The target is a bacterial acetyltransferase (GNAT) family protein.

Target sequence: MKPIHIKEFVPQERAEEKIKLLPVFLEIWNAPENLPCLSPALLPFESEMVSMWLANHKDQGGRYFCALNDQGEILGVLVAKVSPLEGFEIYGVGVFPHRKGEGIGRRLVEYAVQVARSLHFKALRALVFADNTVMLCLLLTSGFVPTGMHYHVRADGADAVVLTTYV

Starting nanobody: EVQLVESGGGLVQPGGSLTLSCAASGSTSSIYPMAWYRQAPGKKRELVAGITIGLSTHYMDSVKGRFTISRDNAKNSVYLQMNSLRAEDTAVYYCAAVNPYGPWELYWGQGTLVTVSS

The two are predicted to dock like this:
Amino acid sequence: MKPIHIKEFVPQERAEEKIKLLPVFLEIWNAPENLPCLSPALLPFESEMVSMWLANHKDQGGRYFCALNDQGEILGVLVAKVSPLEGFEIYGVGVFPHRKGEGIGRRLVEYAVQVARSLHFKALRALVFADNTVMLCLLLTSGFVPTGMHYHVRADGADAVVLTTYV
Amino acid sequence: EVQLVESGGGLVQPGGSLTLSCAASGSTSSIYPMAWYRQAPGKKRELVAGITIGLSTHYMDSVKGRFTISRDNAKNSVYLQMNSLRAEDTAVYYCAAVNPYGPWELYWGQGTLVTVSS
Repeated sequence: MKPIHIKEFVPQERAEEKIKLLPVFLEIWNAPENLPCLSPALLPFESEMVSMWLANHKDQGGRYFCALNDQGEILGVLVAKVSPLEGFEIYGVGVFPHRKGEGIGRRLVEYAVQVARSLHFKALRALVFADNTVMLCLLLTSGFVPTGMHYHVRADGADAVVLTTYV
Repeated sequence: EVQLVESGGGLVQPGGSLTLSCAASGSTSSIYPMAWYRQAPGKKRELVAGITIGLSTHYMDSVKGRFTISRDNAKNSVYLQMNSLRAEDTAVYYCAAVNPYGPWELYWGQGTLVTVSS
């Protein structure tokens, strides 16, 4: 297994991290294999919108965890929304398609669970499209359980499962 | 919250044209990406075209060169110009606004029927 490590990026406060993260985020999220798993609209993500999120998401609790190789290159990203009022929610986990199957997504989720525990949250939640078998299996085998269902949340009518782990 | 009202659907012959309109209202509607989707009987809803506030556009392959999406931010309206219509374009067309702050919620209109028939 090649060495990887997880680091939190703070693009809202660190311009060099925004510059590094923006093109990688766009490439990962817009990859044909990933887009249906990450976009309820099934629309490509666009640079101006993502740039605004990375710069201005702090008042909404946006957190970005990145998996890096030993050369400092980003391999995958987990996006979470973290606030005392609304809890700890995983909004998306994306990995470059050519790096899938190496456990990077699992490492990102495990790291998010550790962060939630260190911040004394009682639970983490994720909303996962019901046809996203890979992410559903990843979360179930990572200690998450189904706790709810949202019907017809994706533009083509796909449902989503609410998955929760208690920490 | 955003409220959307579509109009402009109807019956048209193959090769004809229609313009669909979508009027948006609500507190932040002018900053949302907006898109048109369609659903033919017995099929899943599919993306037709999308447009950002910055006027960048995206189209499904089968409508490229025939359909044009545009927006008028002053009127909070999005338009779909449909030319060279074909029978397979028959569907209910829905306008949607994408909530970028999400959980990535979509706000939907009621739909407008387009029938392409000789």

Every structure and binding outcome here comes from prediction, with nothing measured.

Q: The first baseline is the starting nanobody, numbered sequentially along its chain. Its CDR3 residue Trp104 rests against the target's Pro40, Phe45 and Trp53. With W104V, is predicted binding increased, decreased or unchanged?

A: Decreased, by a lot. The mutant cannot be placed on the target with confidence, so there are no new contacts to read. Valine is probably too small to cover the nonpolar surface that the indole ring reaches.

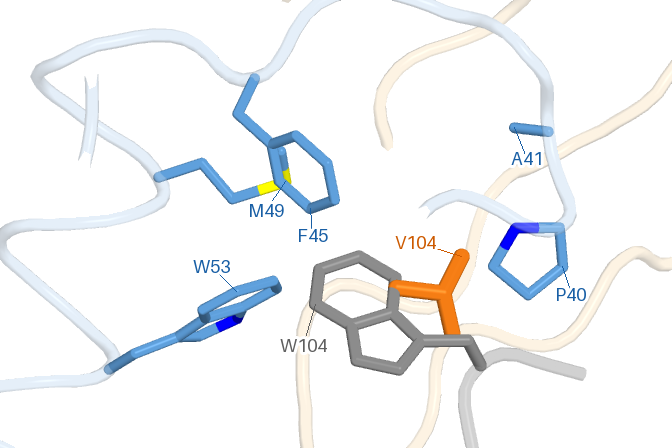
W104V, with the old side chain in gray, the new one in orange, and target residues including Pro40, Phe45 and Trp53 in blue. The close-ups each come from a single predicted structure, whose polar contacts are dashed; a bond that most other predictions lack is treated as absent in the text.

Q: Ala35, in the binder's CDR1, only grazes the target's Leu43. Could A35T boost predicted affinity?

A: No, it likely reduces binding sharply. Again no reliable bound arrangement emerges. There may be too little room for a branched, polar side chain, though the contacts cannot confirm this.

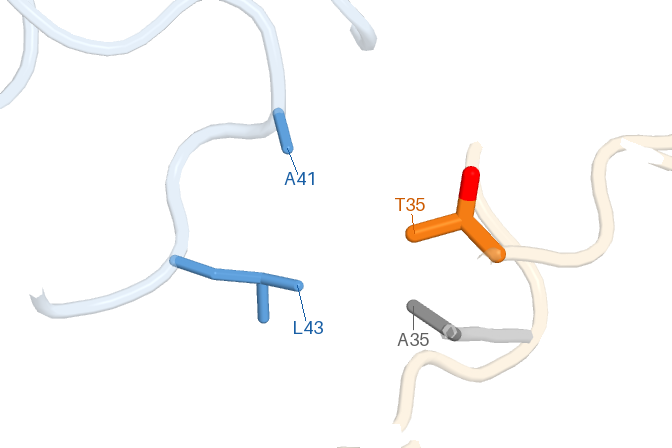
A35T, shown with the target's Ala41 and Leu43.

Q: Thr52, in the binder's CDR2, lies against the target's Glu46. In the model, does T52G tighten or loosen the complex?

A: It tightens the modelled complex greatly, and this mutant becomes the baseline. Gly52 hardly meets Glu46, but its binder neighbors Ile53 and Gly54 each gain a backbone hydrogen bond to that residue. Removing the side chain seems to let the loop's main chain approach the glutamate.

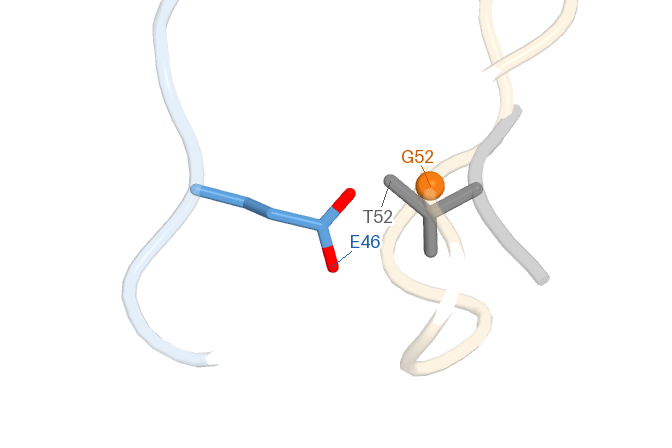
T52G, shown with the target's Glu46.

Q: The binder's new Gly52 makes only faint contact with the target's Glu46. Would G52K tighten or loosen the predicted grip?

A: Loosen it, considerably. Lys52 lies against the target's Leu43 and Glu46 and hydrogen-bonds to the backbone of Pro44, while binder Ile53 loses its packing on target Glu48. Making room for lysine may shift the loop at a cost its new contacts cannot repay.

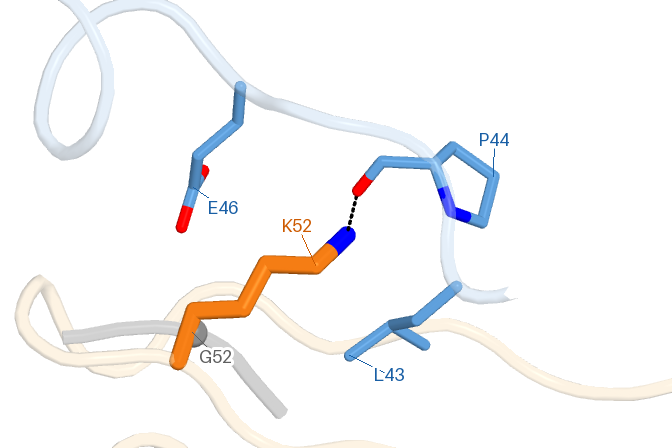
G52K, shown with the target's Leu43, Pro44 and Glu46.

Q: Suppose only mutants predicted to bind better are worth making. Does G52S, a smaller replacement for the same glycine beside target Glu46, qualify?

A: It doesn't; predicted binding falls steeply. Ser52 touches Glu46, but binder Ile53 and Gly54 lose their backbone hydrogen bonds to it, and Ile53 comes away from target Glu48. Even a small side chain appears to disturb the fit that glycine allows.

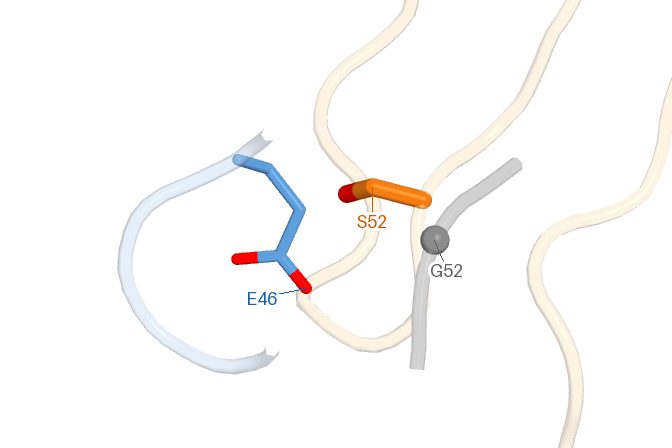
G52S, shown with the target's Glu46.

Q: Binder Ile53 bonds through its backbone to the target's Glu46 and leans on Glu48 and Met52. How would you classify predicted binding after I53Y: increased, decreased or unchanged?

A: Decreased. Tyr53 merely brushes Glu46 and Glu48, without the hydrogen bond or the Met52 contact. The ring probably fits this spot less well than compact isoleucine.

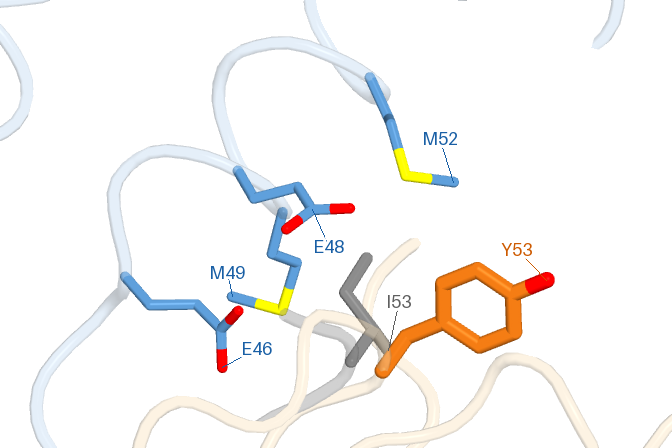
I53Y, shown with the target's Glu46, Glu48, Met49 and Met52.

Q: I53T puts a smaller, polar residue in place of that isoleucine next to the target's Glu46, Glu48 and Met52. Could it raise predicted affinity?

A: No, it likely reduces binding. Thr53 keeps the backbone bond to Glu46 but gives up the packing against Glu48 and Met52, suggesting that isoleucine's nonpolar side chain contributes too.

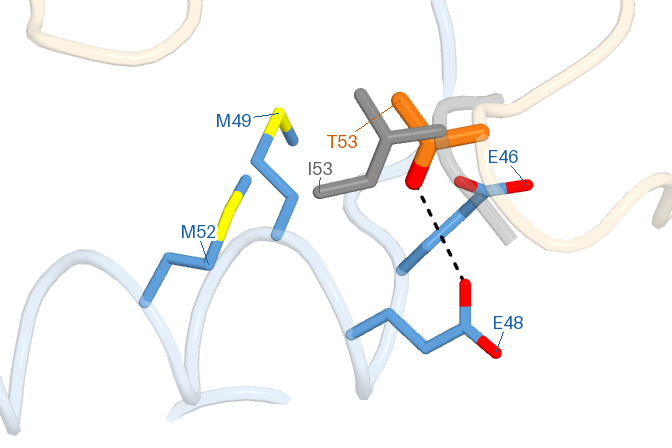
I53T, shown with the target's Glu46, Glu48, Met49 and Met52.

Q: Pro103, in the binder's CDR3, just reaches the target's Tyr91. Does P103Y tighten or loosen the modelled complex?

A: It tightens it, and P103Y joins T52G in the baseline. Tyr103 settles against the target's Pro40 and Tyr91. Beside it, binder Trp104 gains contact with target Phe45 while leaving Leu127 and Phe129. The larger ring plausibly covers surface that proline leaves open.

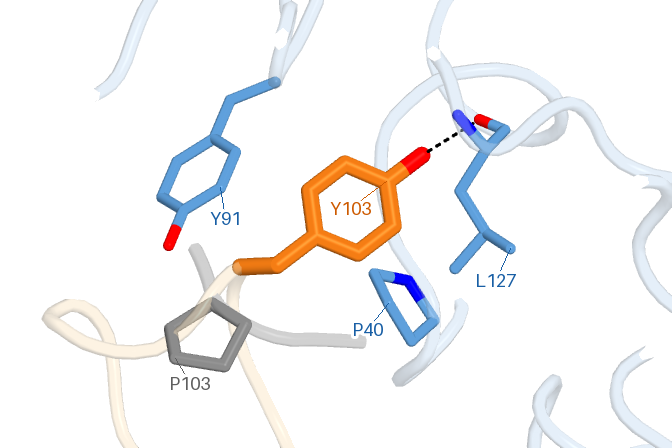
P103Y, shown with the target's Pro40, Tyr91 and Leu127.

Q: Binder Gly102 also skims the target's Tyr91. Would G102S tighten or loosen the predicted grip?

A: Neither, likely, so the baseline keeps glycine. Ser102 finds no lasting partner on the target. Binder Tyr103 picks up target Trp53, and binder Trp104 trades target Phe45 for Leu127 and Phe129, shifts that apparently bring no net benefit.

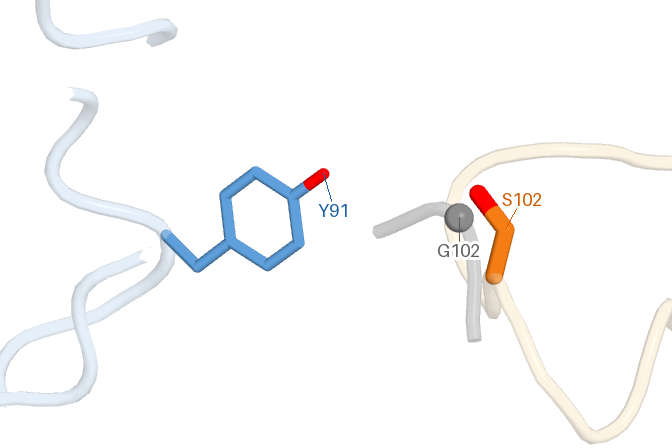
G102S, shown with the target's Tyr91.

Q: G52L gives a nonpolar side chain to binder Gly52, which scarcely contacts target Glu46. If your budget covers only predicted improvements, does it qualify?

A: It doesn't; predicted binding goes down. Leu52 meets the target's Leu43 and Glu46. Binder Ala35 gains contact with Leu43 as binder His58 loses it, and binder Arg45 reaches target Asp156. With threonine, lysine, serine and leucine all trailing glycine, the loop seems to favor having no side chain here.

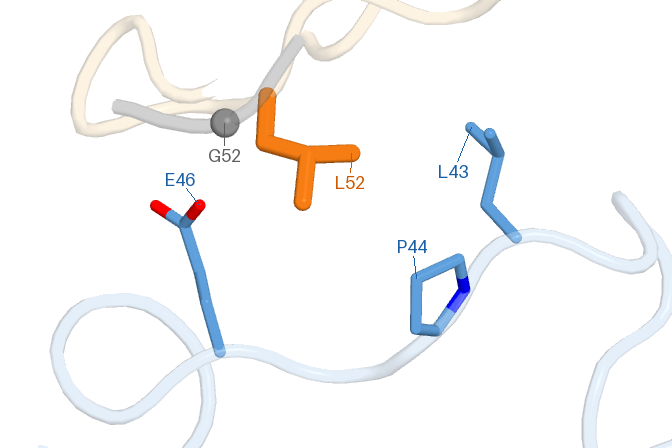
G52L, shown with the target's Leu43, Pro44 and Glu46.

Q: Binder Gly54 makes a backbone hydrogen bond to the target's Glu46. Is computed binding increased, decreased or unchanged by G54R?

A: Decreased. Arg54 keeps that bond and adds packing and a salt bridge with target Glu48, while binder Tyr103 gains target Trp53. These contacts do not explain the drop. Perhaps the turn prefers glycine's backbone freedom.

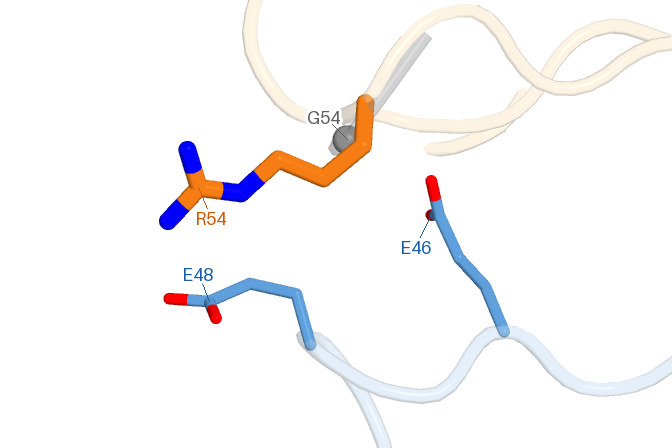
G54R, shown with the target's Glu46 and Glu48.

Q: Gly50, in the binder's CDR2, lightly touches the target's Leu43. Could G50H boost predicted affinity?

A: No, it likely weakens binding a great deal. His50 presses against Leu43, but binder His58 loses the target's Leu43 and Pro44, and binder Gly54 loses its bond to target Glu46. The added ring probably pushes CDR2 away from this target loop.

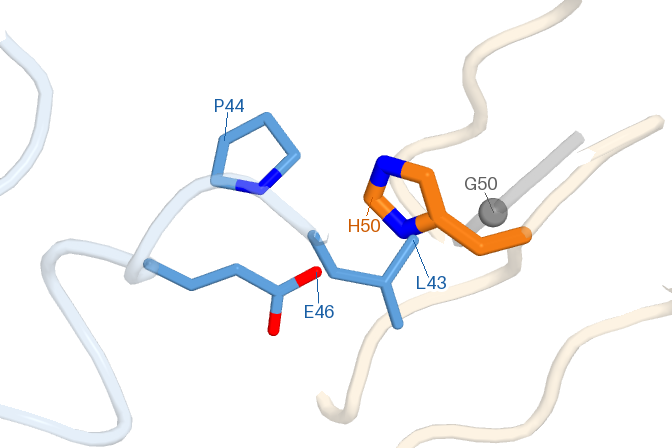
G50H, shown with the target's Leu43, Pro44 and Glu46.

Q: In the current baseline, binder Ile53 rests on the target's Glu48 and Met49, with its backbone bonded to Glu46. In the model, does I53R tighten or loosen the complex?

A: It loosens the modelled complex. Arg53 retains the bond and forms a salt bridge with Glu48 but loses Met49. In CDR3, Tyr103 gains target Trp53, and Trp104 swaps target Phe45 for Phe129. Like tyrosine and threonine, arginine gives up a methionine contact, which may matter more than pairing charges.

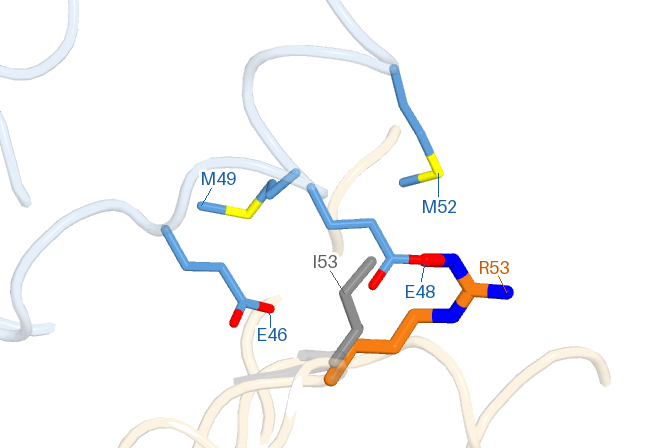
I53R, shown with the target's Glu46, Glu48, Met49 and Met52.

Q: Binder Tyr103 sits against the target's Pro40 and Tyr91. Would Y103R tighten or loosen the predicted grip?

A: Probably neither, and tyrosine stays. Arg103 contacts the target's Tyr91 and Leu127 and forms a salt bridge with Glu89, but also lies near target Arg125. Repulsion there and the loss of Pro40 may cancel the gain.

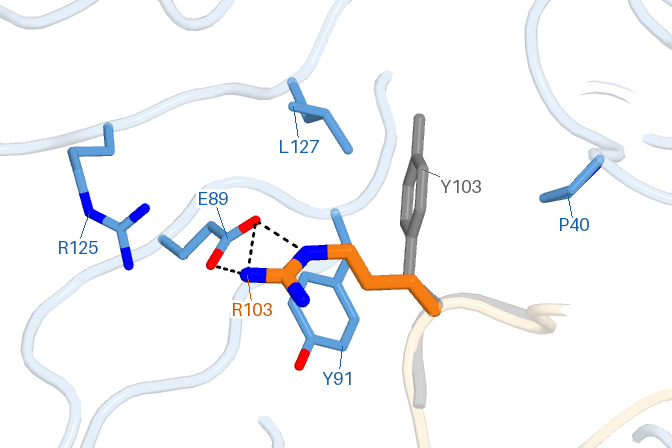
Y103R, shown with the target's Pro40, Glu89, Tyr91, Arg125 and Leu127.

Q: G102D puts an acid in place of binder Gly102, with its glancing contact to target Tyr91. Does it qualify for a budget reserved for better predicted binders?

A: It qualifies; predicted binding goes up, and G102D enters the baseline. Asp102 hydrogen-bonds to Tyr91, and binder Tyr103 gains the target's Phe45 and Trp53. Binder Ala35 takes over from His58 against target Leu43, while binder Trp104 and Leu106 lose target Phe45 and Ala155, respectively. The new bond, which serine does not make, may steady CDR3.

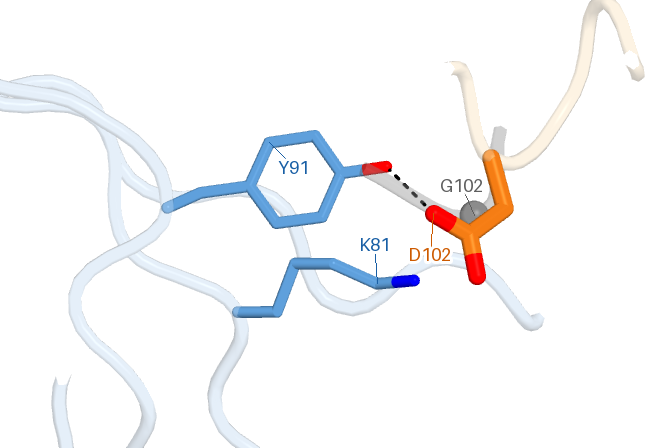
G102D, shown with the target's Lys81 and Tyr91.

Q: Binder Tyr103 now nestles among the target's Pro40, Phe45, Trp53 and Tyr91, with a backbone hydrogen bond to Tyr91. Does Y103F leave predicted binding increased, decreased or unchanged?

A: Essentially unchanged, so the baseline keeps tyrosine. Phe103 lies against the target's Phe45, Met49 and Trp53, away from Pro40 and Tyr91. The hydroxyl seems dispensable, perhaps because the ring finds other nonpolar partners.

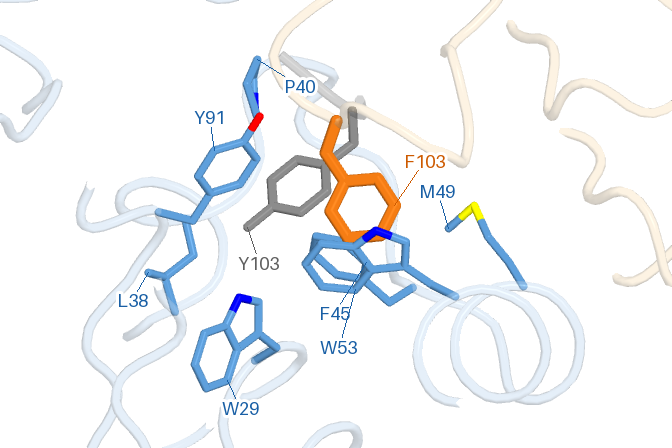
Y103F, shown with target residues including Pro40, Phe45, Met49, Trp53 and Tyr91.

Q: Binder Trp104 now spans the target's Pro40, Tyr91, Leu127, Phe129 and Ala160. Could W104I boost predicted affinity?

A: No, it likely reduces binding. Ile104 retains only Leu127, and binder Asp102 loses its bond to Tyr91. Contact with target Leu43 passes from binder Ala35 back to His58. As with valine, a smaller aliphatic side chain appears unable to stand in for the broad indole.

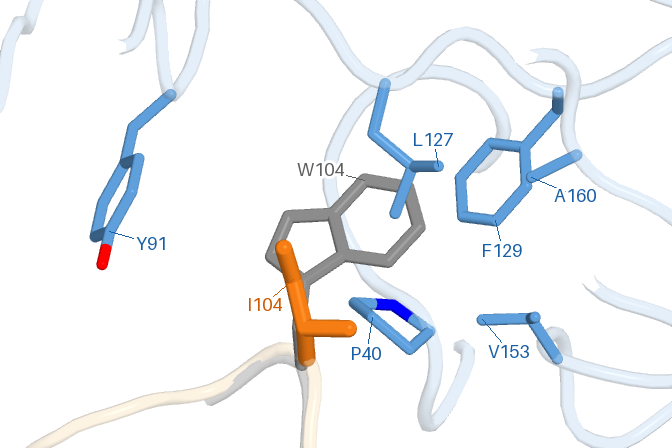
W104I, shown with the target's Pro40, Tyr91, Leu127, Phe129, Val153 and Ala160.

The best design overall carries T52G, G102D and P103Y. It is predicted to bind far better than the starting nanobody, with a confidently modelled interface.

Final sequence: EVQLVESGGGLVQPGGSLTLSCAASGSTSSIYPMAWYRQAPGKKRELVAGIGIGLSTHYMDSVKGRFTISRDNAKNSVYLQMNSLRAEDTAVYYCAAVNPYDYWELYWGQGTLVTVSS

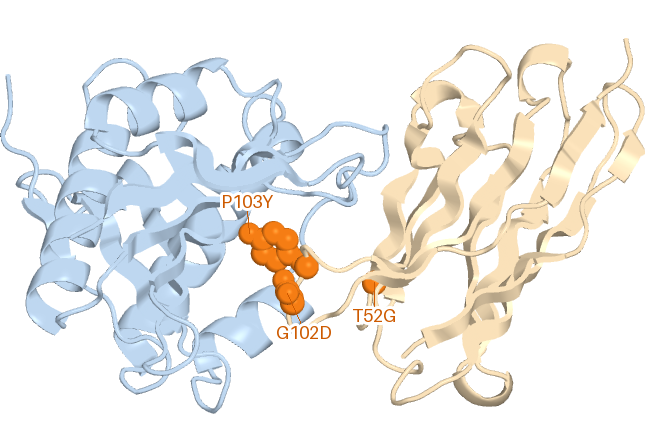
The whole final complex, with the target in pale blue, the binder in pale orange and the side chains that differ from the start as orange spheres.

Against this target, the predictions favor a CDR3 that covers a largely nonpolar surface with big side chains. Binder position 104 prefers tryptophan to valine or isoleucine, reaching the target's Pro40, Tyr91, Leu127, Phe129 and Ala160. At 103, tyrosine beats proline, and phenylalanine or arginine does about as well as tyrosine. At 102, aspartate supplies a hydrogen bond to target Tyr91.

In CDR2, the predictions favor a close backbone approach to target Glu46, with glycine at binder positions 50, 52 and 54, and isoleucine at 53 against target Glu48 and Met49. In CDR1, alanine is strongly preferred to threonine at 35. The modelled interface also includes binder Pro33, Pro100 and Tyr101 against the target's Met49 or Met52, and framework residues Tyr37, Arg45, Leu47 and Trp108 around the target's Ala41, Leu43 and Ala155, though no replacement tests them.

The changes to avoid are filling the CDR2 glycine positions, shrinking binder Trp104, and placing arginine at binder 53 or 54 opposite target Glu48, where predicted binding falls even though a salt bridge forms.